# Shaping a nanobody against a TetR family regulator

An isoleucine sits in a loop between two helices of our target, a TetR family transcriptional regulator from Actinomycetes. It offers a hydrophobic handle amid exposed backbone and acidic side chains, and the binder, a 121-residue nanobody, gathers around it.

Target sequence: MPGLSDTTSETADGAASPRRRRLEPDERRAQILACAIDMFGERPYAAVSTAELAQRAGVARGLINHYFGNKRDLYLAVVRRMVTLPKLDDMIVPTGTERERVDASVHWLLDTIAEHGSTWVKVTSHEGVGDDPEVQQILDQADDAAAERLLLMIGLADSARSAALRAMVRAYGGLVKVAGREWITRATLTRPQVHDLLADMLMTLVTESLPRVDRRH

Starting nanobody: QVQLVESGGGLVQAGGSLRLSCAASGFTRSPNDYHWYRQAPGKEREWVAAINARIGFTHYADSVKGRFTISRDNAKNTVYLQMNSLKPEDTAVYYCNVLVILNRRSVEQYWGQGTQVTVSA

Computed backbone of the complex, before any changes:
């Protein structure tokens, strides 16, 4: 899962602080983040109030400032949560035919989008707060990591060494983001239709476009 | 030096069961994924099932869903395929495949020699 919370937890012990129980800080942070994810998915950045977030999460506003800082820092945490890839060694790398590898990879992409829902679509689209330099840096790094991961998943991991080939896969990532909007936000495409679209286009990229770029270099 | 040894194949009547094993040894890095493939006479090798070694996620080909179960024993670096309700069309040589992730840009695969499964009508 995203790495925002993993390095700051502390161990519980029996003789520790008599004022507090160990589980509260991690649970409170996660509770606030979950509410923030929902709220930033429901409305534009400007319309999100940390006072309203605190009320909805059932916490004092000072606790939001404690864990996340200001509204912008909280939004950055949401962005990171939406675009951080799962650990590679928690996944199954497909090994079948090219089509089977593509279908498995697209299924995984769509499961990830469905899990995160409208917040993912808003964060990764032009409809988000996309002109913030730090948001852009996070999204750019995530897009590159996702392109690298996709190449590995479809059996072309060696191709990730080529900047040109990664850029082509990043361009495919753009299609994934727009298709996610048609599926989740606009509801103009069903999941099977989006799957077919993404799988067919990824097959074309794998069988036609990537080899052609390789040969011209 | 990596070795994969499949076992548990044999002859069985339709409706019967078999359990395949694949013992993996000689790896310098722990396996990431275990896969089973099969190849029937005159046909292309086809994927059957996979399991992630660390957290145990599984995937199955549609033709075997509900009948086959993949599992692993990390302490022994061994993967199993429990095959129930066998049909004559399951007759094939079954191959173990082990995938090792070297880094985020490099994977290696290793294949066993195969074990014969024959399902009689």

Residues are numbered sequentially along each chain, without an antibody numbering scheme. All structures and outcomes here are computed predictions, and real binding may differ.

That isoleucine is the target's Ile92, and the nanobody's Asp33, Ala50, Asn52 and His59 initially pack against it. CDR1 and CDR2 hydrogen-bond to the neighbouring backbone, while framework Tyr37 holds the target's Thr95. CDR3 reaches across to the target's Leu88, Glu148 and Leu152.

Every mutation is made in the nanobody. Each mutant is compared with the working design, the best so far, which begins as the starting sequence.

## 1. Gln109Asp

The Gln109Asp substitution is predicted to reduce affinity for the target sharply. Gln109, in CDR3, packs against the target's Thr95. Aspartate is shorter and negatively charged, which could be costly on a largely acidic site. However, the mutant cannot be placed on the target with confidence, so there are no new contacts to explain the result. Gln109 stays.

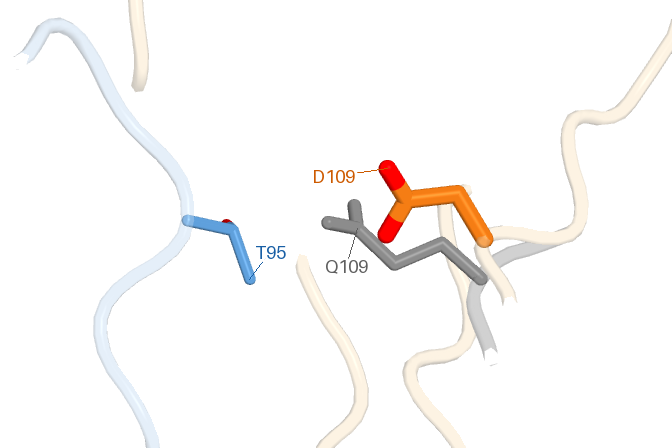
Gln109Asp near the target's Thr95, with the mutant overlaid on the earlier pose, the old side chain gray, the new one orange and target residues blue. These views use one predicted model apiece and draw its polar contacts as dashes; the text goes by what most predictions agree on, which may be fewer bonds.

## 2. Ile55Asn

Ile55Asn is expected to strengthen binding. In CDR2, isoleucine lies against the target's Asp90, a hydrocarbon side chain beside a charged one. Asparagine instead makes a hydrogen bond to the backbone of Asp90. A similarly sized polar group probably suits this spot because it can satisfy the exposed main chain. Asn55 enters the working design.

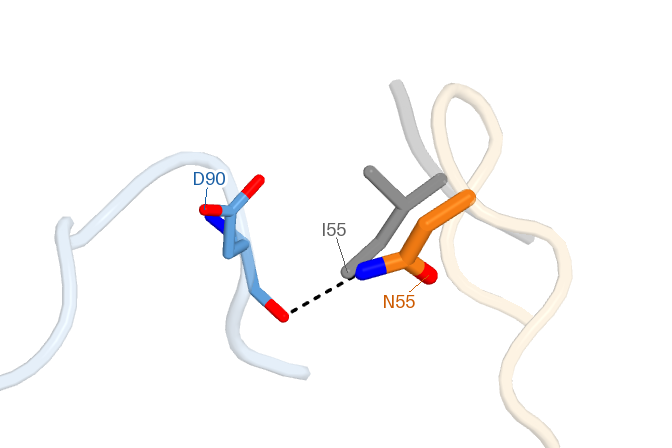
Ile55Asn beside the target's Asp90.

## 3. Asp33Glu

For the Asp33Glu mutant, predicted binding is far weaker than that of the working design. Asp33, in CDR1, packs on the target's Ile92 and hydrogen-bonds to the backbone of Val93. Glutamate keeps the charge and adds a methylene group, and no reliable pose emerges. One inference is that this close approach to the loop leaves no room for a longer side chain. The mutation is dropped.

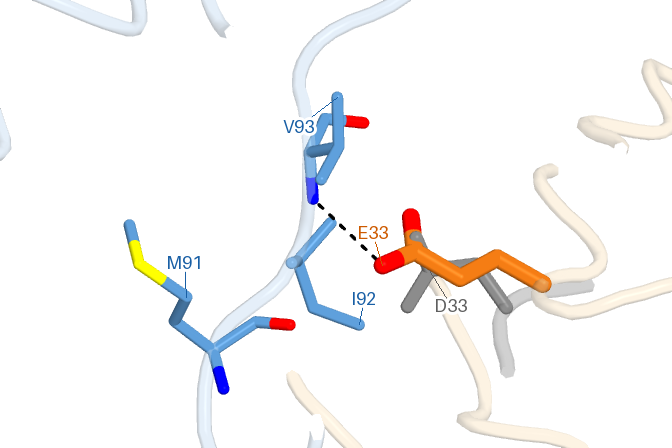
Asp33Glu with the target's Met91, Ile92 and Val93.

## 4. Ile101Thr

Ile101Thr probably makes a much worse binder. Ile101, in CDR3, packs against the target's Leu88, whereas the smaller, more polar threonine only grazes Leu88 and Asp89.

The wider interface also shifts. The nanobody gains a salt bridge from Arg45 to Glu100, packing of Arg54 on Asp89 and a hydrogen bond from Asn97 to Thr95. It loses hydrogen bonds from Asn32 to the Met91 backbone, His35 to Thr95 and Tyr37 to the Gly96 backbone. Hydrophobic bulk against Leu88 may help seat the whole binder, and we keep isoleucine.

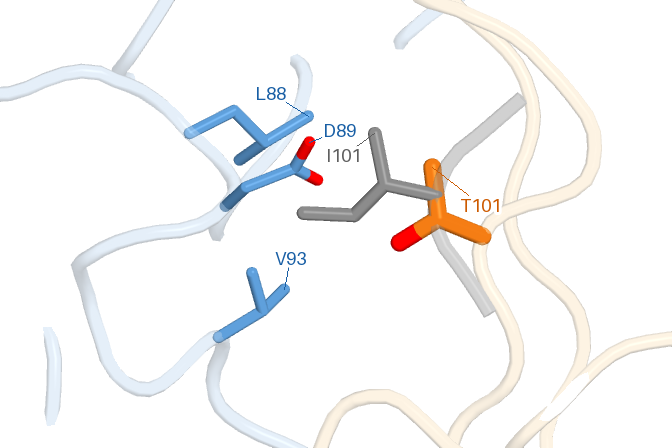
Ile101Thr with the target's Leu88, Asp89 and Val93.

## 5. Asp33Asn

The Asp33Asn substitution enhances predicted affinity. Like aspartate, asparagine packs on the target's Ile92 and bonds to the Val93 backbone, but it also bonds to the backbone of Met91. The design improves even though the nanobody's Asn32 gives up its bond to Met91, His35 its bond to Thr95, and Asn52 its packing on Ile92.

Compare this with glutamate, which adds length and retains the charge. Asparagine keeps the length, removes the charge and can donate hydrogen bonds to backbone carbonyls, a likely reason it suits this loop. Asn33 is carried forward alongside Asn55.

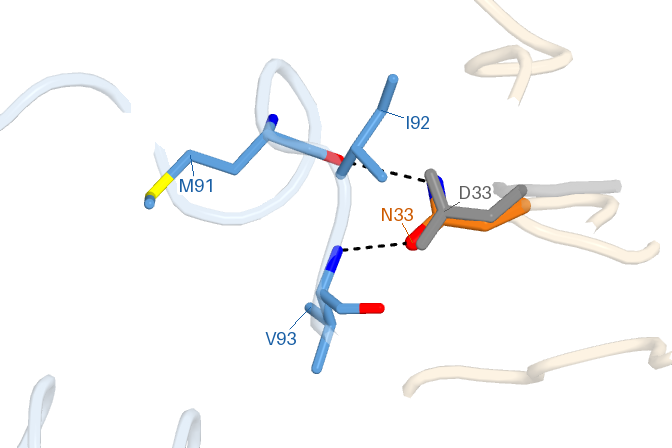
Asp33Asn with the target's Met91, Ile92 and Val93.

## 6. Arg54Lys

Arg54Lys leaves predicted binding about as it is. In the working design, this CDR2 arginine packs on the target's Asp89 and forms a salt bridge with it. Lysine pairs with Asp90 instead. With adjacent aspartates available, either long, positive side chain appears able to find a partner. Arg54 remains.

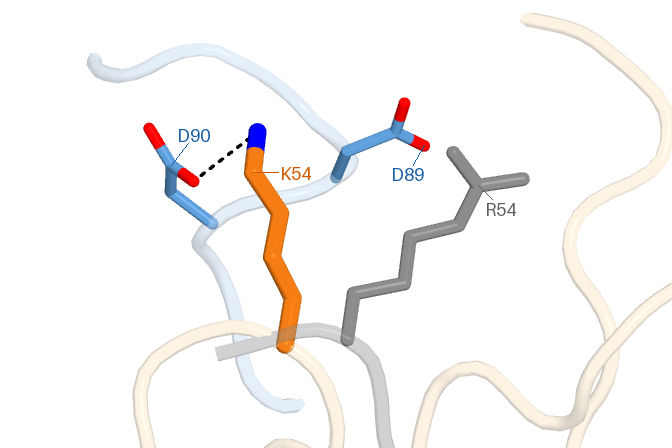
Arg54Lys near the target's Asp89 and Asp90.

## 7. Thr58Ile

The Thr58Ile mutant is modelled to bind on par with the working design. Both threonine and isoleucine at this CDR2 position merely brush the target's Ile92. Extra hydrophobicity presumably earns little unless the side chain can be buried against something. We retain threonine.

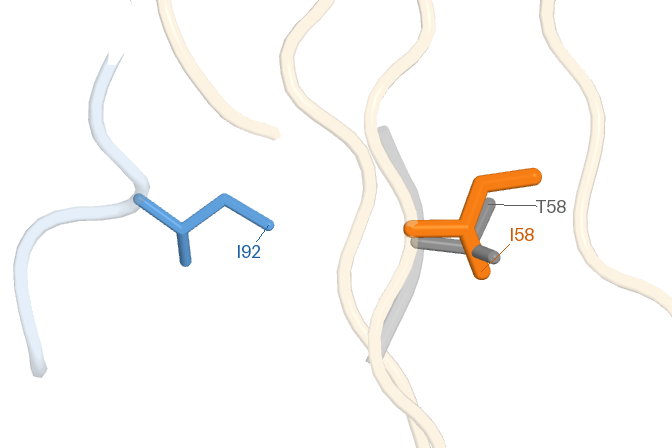
Thr58Ile near the target's Ile92.

## 8. Asn103Leu

Asn103Leu is probably a neutral change for predicted binding. Asn103, in CDR3, has only glancing contact with the target's Leu88 and Leu152. Leucine might seem a natural match for them, yet it makes no consistent contact with the target. The neighbouring Arg104 also comes close to the like-charged target Arg161. The position seems peripheral, and the working design is unchanged.

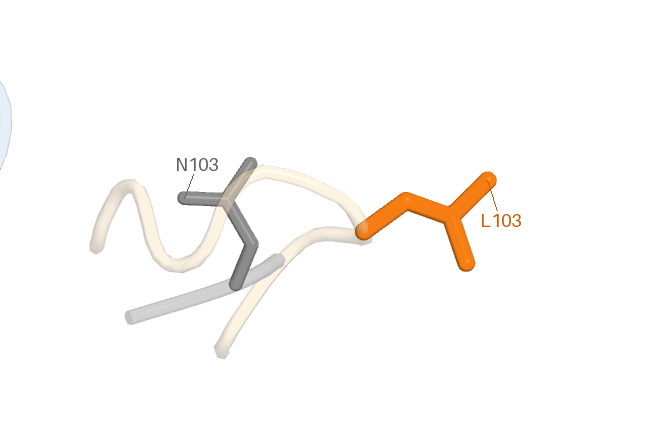
Asn103Leu, with the previous binder overlaid on the new pose and no target residue near enough to draw.

## 9. Gln109Asp

The Gln109Asp substitution, now made in the design carrying Ile55Asn + Asp33Asn, is predicted to enhance affinity. Aspartate preserves the packing that glutamine makes on the target's Thr95 and adds a salt bridge to the target's Arg101. Although much of the site is acidic, this edge offers a positive partner.

The same mutation fares very badly in the starting sequence. Perhaps the asparagines steady the pose enough for the salt bridge to form, but we cannot tell whether one or both are needed. A mutation's effect can depend on its background. Asp109 joins the working design.

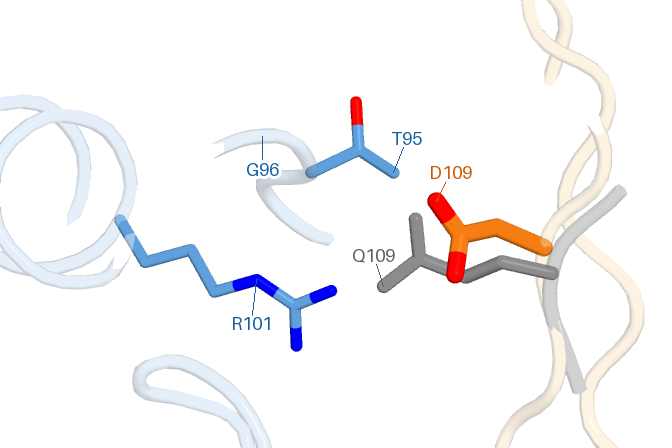
Gln109Asp with the target's Thr95, Gly96 and Arg101.

## 10. Asn52Tyr

Asn52Tyr is expected to weaken binding greatly. Asn52, in CDR2, hydrogen-bonds to the target backbone at Asp89, Asp90 and Met91. The tyrosine mutant yields no trustworthy placement on the target. A bulky ring probably cannot fit where the compact amide sits, nor reproduce its bonds. Asparagine stays.

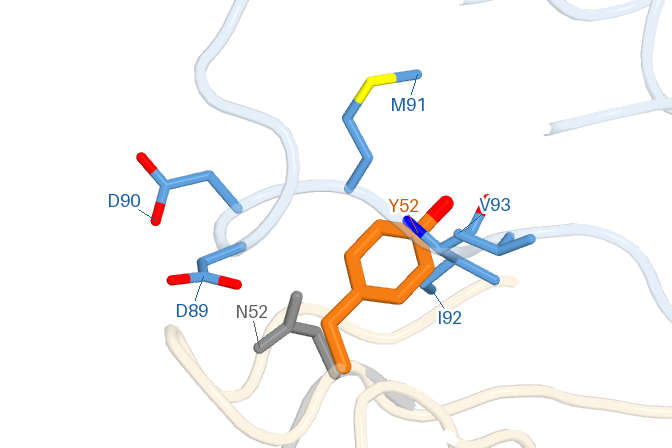
Asn52Tyr beside target residues Asp89 through Val93, with the mutant overlaid on the earlier pose.

## 11. Val107Ala

With Val107Ala, computed binding is comparable to that of the working design. Val107, in CDR3, packs on the target's Leu152, which alanine scarcely reaches. Elsewhere, the nanobody's Asn97 gains a hydrogen bond to Thr95 and Arg104 packs on Glu148, while Arg105 approaches the like-charged Arg166. Either the Leu152 contact contributes little or the rearrangement offsets its loss. Valine is kept.

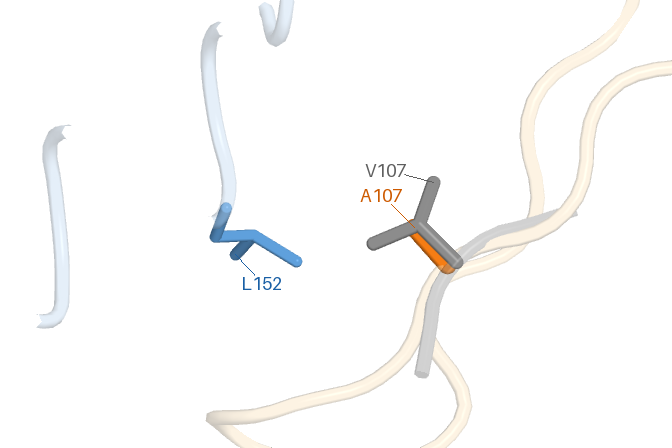
Val107Ala opposite the target's Leu152.

## 12. Ile101Leu

Ile101Leu probably makes no real difference to predicted affinity. Leucine maintains the packing on the target's Leu88 and extends it to Asp89. The nanobody's Asn97 gains a hydrogen bond to Thr95, while Asn52 loses its bond to the Asp90 backbone, Arg104 its salt bridge to Glu148, and Arg105 its packing on Ala160.

Taken with the threonine mutant, this suggests that size and hydrophobicity matter here more than the exact branching. Ile101 remains.

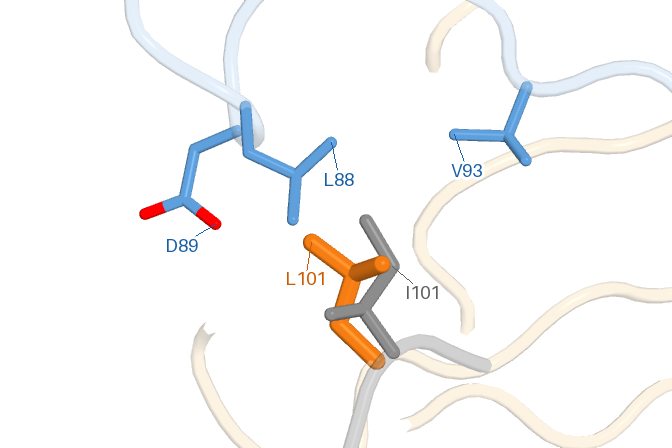
Ile101Leu with the target's Leu88, Asp89 and Val93.

## 13. His35Met

The His35Met substitution is neutral with respect to predicted affinity. His35, in CDR1, bonds to the backbone of the target's Val93 and packs on Thr95, and methionine keeps only the packing. The nanobody gains hydrogen bonds from Asn32 to the Met91 backbone and Asn97 to Thr95, plus packing of Ile101 on Asp89. It loses the salt bridge from Arg104 to Glu148 and the contact of Arg105 with Ala160. These exchanges may roughly cancel, and histidine stays.

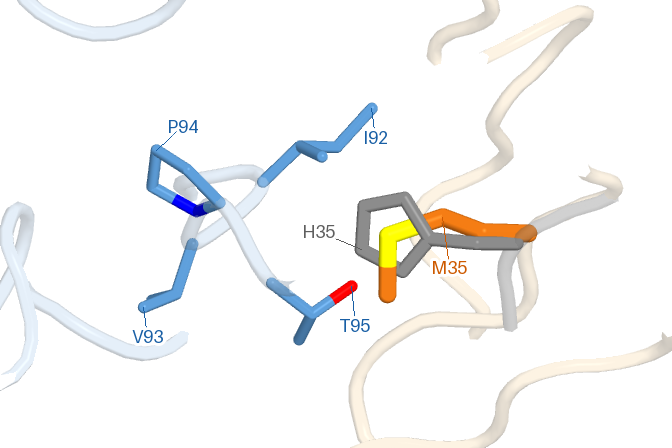
His35Met with the target's Ile92, Val93, Pro94 and Thr95.

## 14. Arg105Leu

Arg105Leu is expected to leave binding much the same. Arg105, in CDR3, forms a salt bridge with the target's Glu148 and packs on Ala160, but also lies near the positive Arg161. Leucine simply packs on Glu148. Removing an attraction and a repulsion together plausibly gives little net change. The mutation is not adopted.

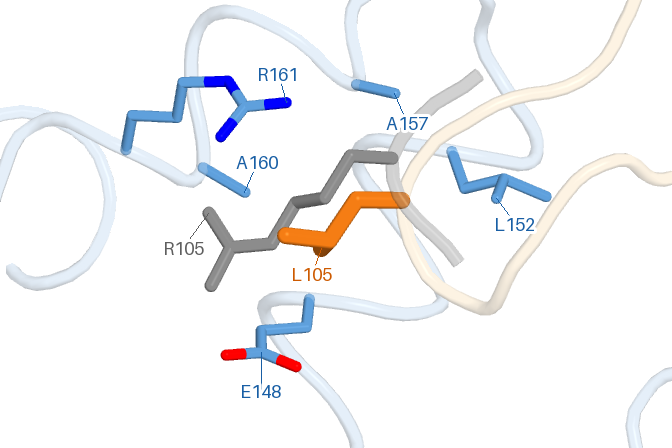
Arg105Leu among the target's Glu148, Leu152, Ala157, Ala160 and Arg161.

## 15. Ser106Thr

The Ser106Thr mutant matches the working design in predicted binding. Ser106, in CDR3, only skims the target's Ala157, and threonine has no lasting contact with the target. An added methyl group appears to matter little this far from the surface, so serine is retained.

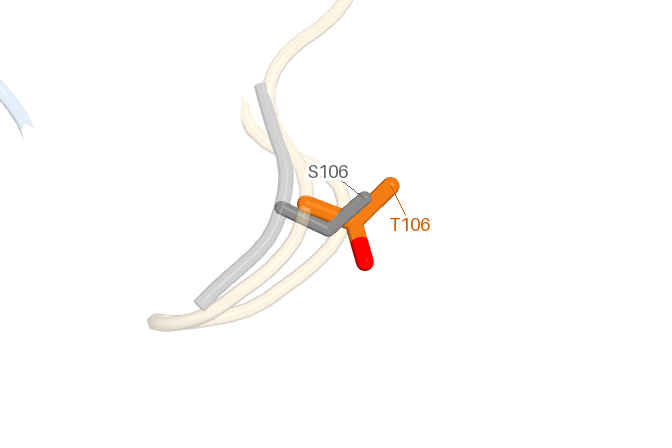
Ser106Thr, with no target residue near enough to draw.

## What the predictions favor

The best design carries Asp33Asn + Ile55Asn + Gln109Asp. It has a confidently modelled interface and is predicted to bind far better than the starting nanobody.

Final sequence: QVQLVESGGGLVQAGGSLRLSCAASGFTRSPNNYHWYRQAPGKEREWVAAINARNGFTHYADSVKGRFTISRDNAKNTVYLQMNSLKPEDTAVYYCNVLVILNRRSVEDYWGQGTQVTVSA

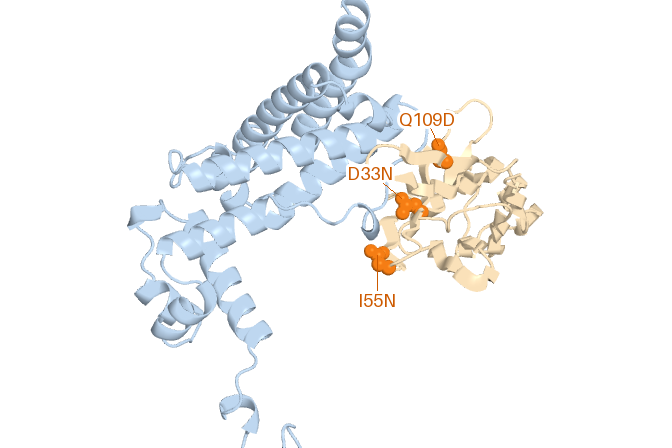
The whole final complex, with the target pale blue, the nanobody pale orange and the side chains that differ from the start as orange spheres.

The target's stretch from Leu88 to Gly96 carries the interface. The predictions favor compact, neutral amides at nanobody positions 33, 52 and 55 to bond with its backbone, and a sizeable hydrophobic residue, isoleucine or leucine, at 101 against Leu88. The nanobody's Ala50 and His59 flank Ile92, while Tyr37 and Leu99 engage Thr95, though these positions are untested.

Charges work best when matched locally. Arginine or lysine at nanobody position 54 suits the target's Asp89 and Asp90, and aspartate at 109 suits Arg101, with the benefit seen only after Asn33 and Asn55 are in place. Nanobody positions 35, 58, 103, 105, 106 and 107 tolerate the changes tried but gain nothing from them.

The predictions argue against longer or bulkier side chains where the nanobody presses on the target backbone, as with glutamate at 33 and tyrosine at 52, and against a small polar residue at 101.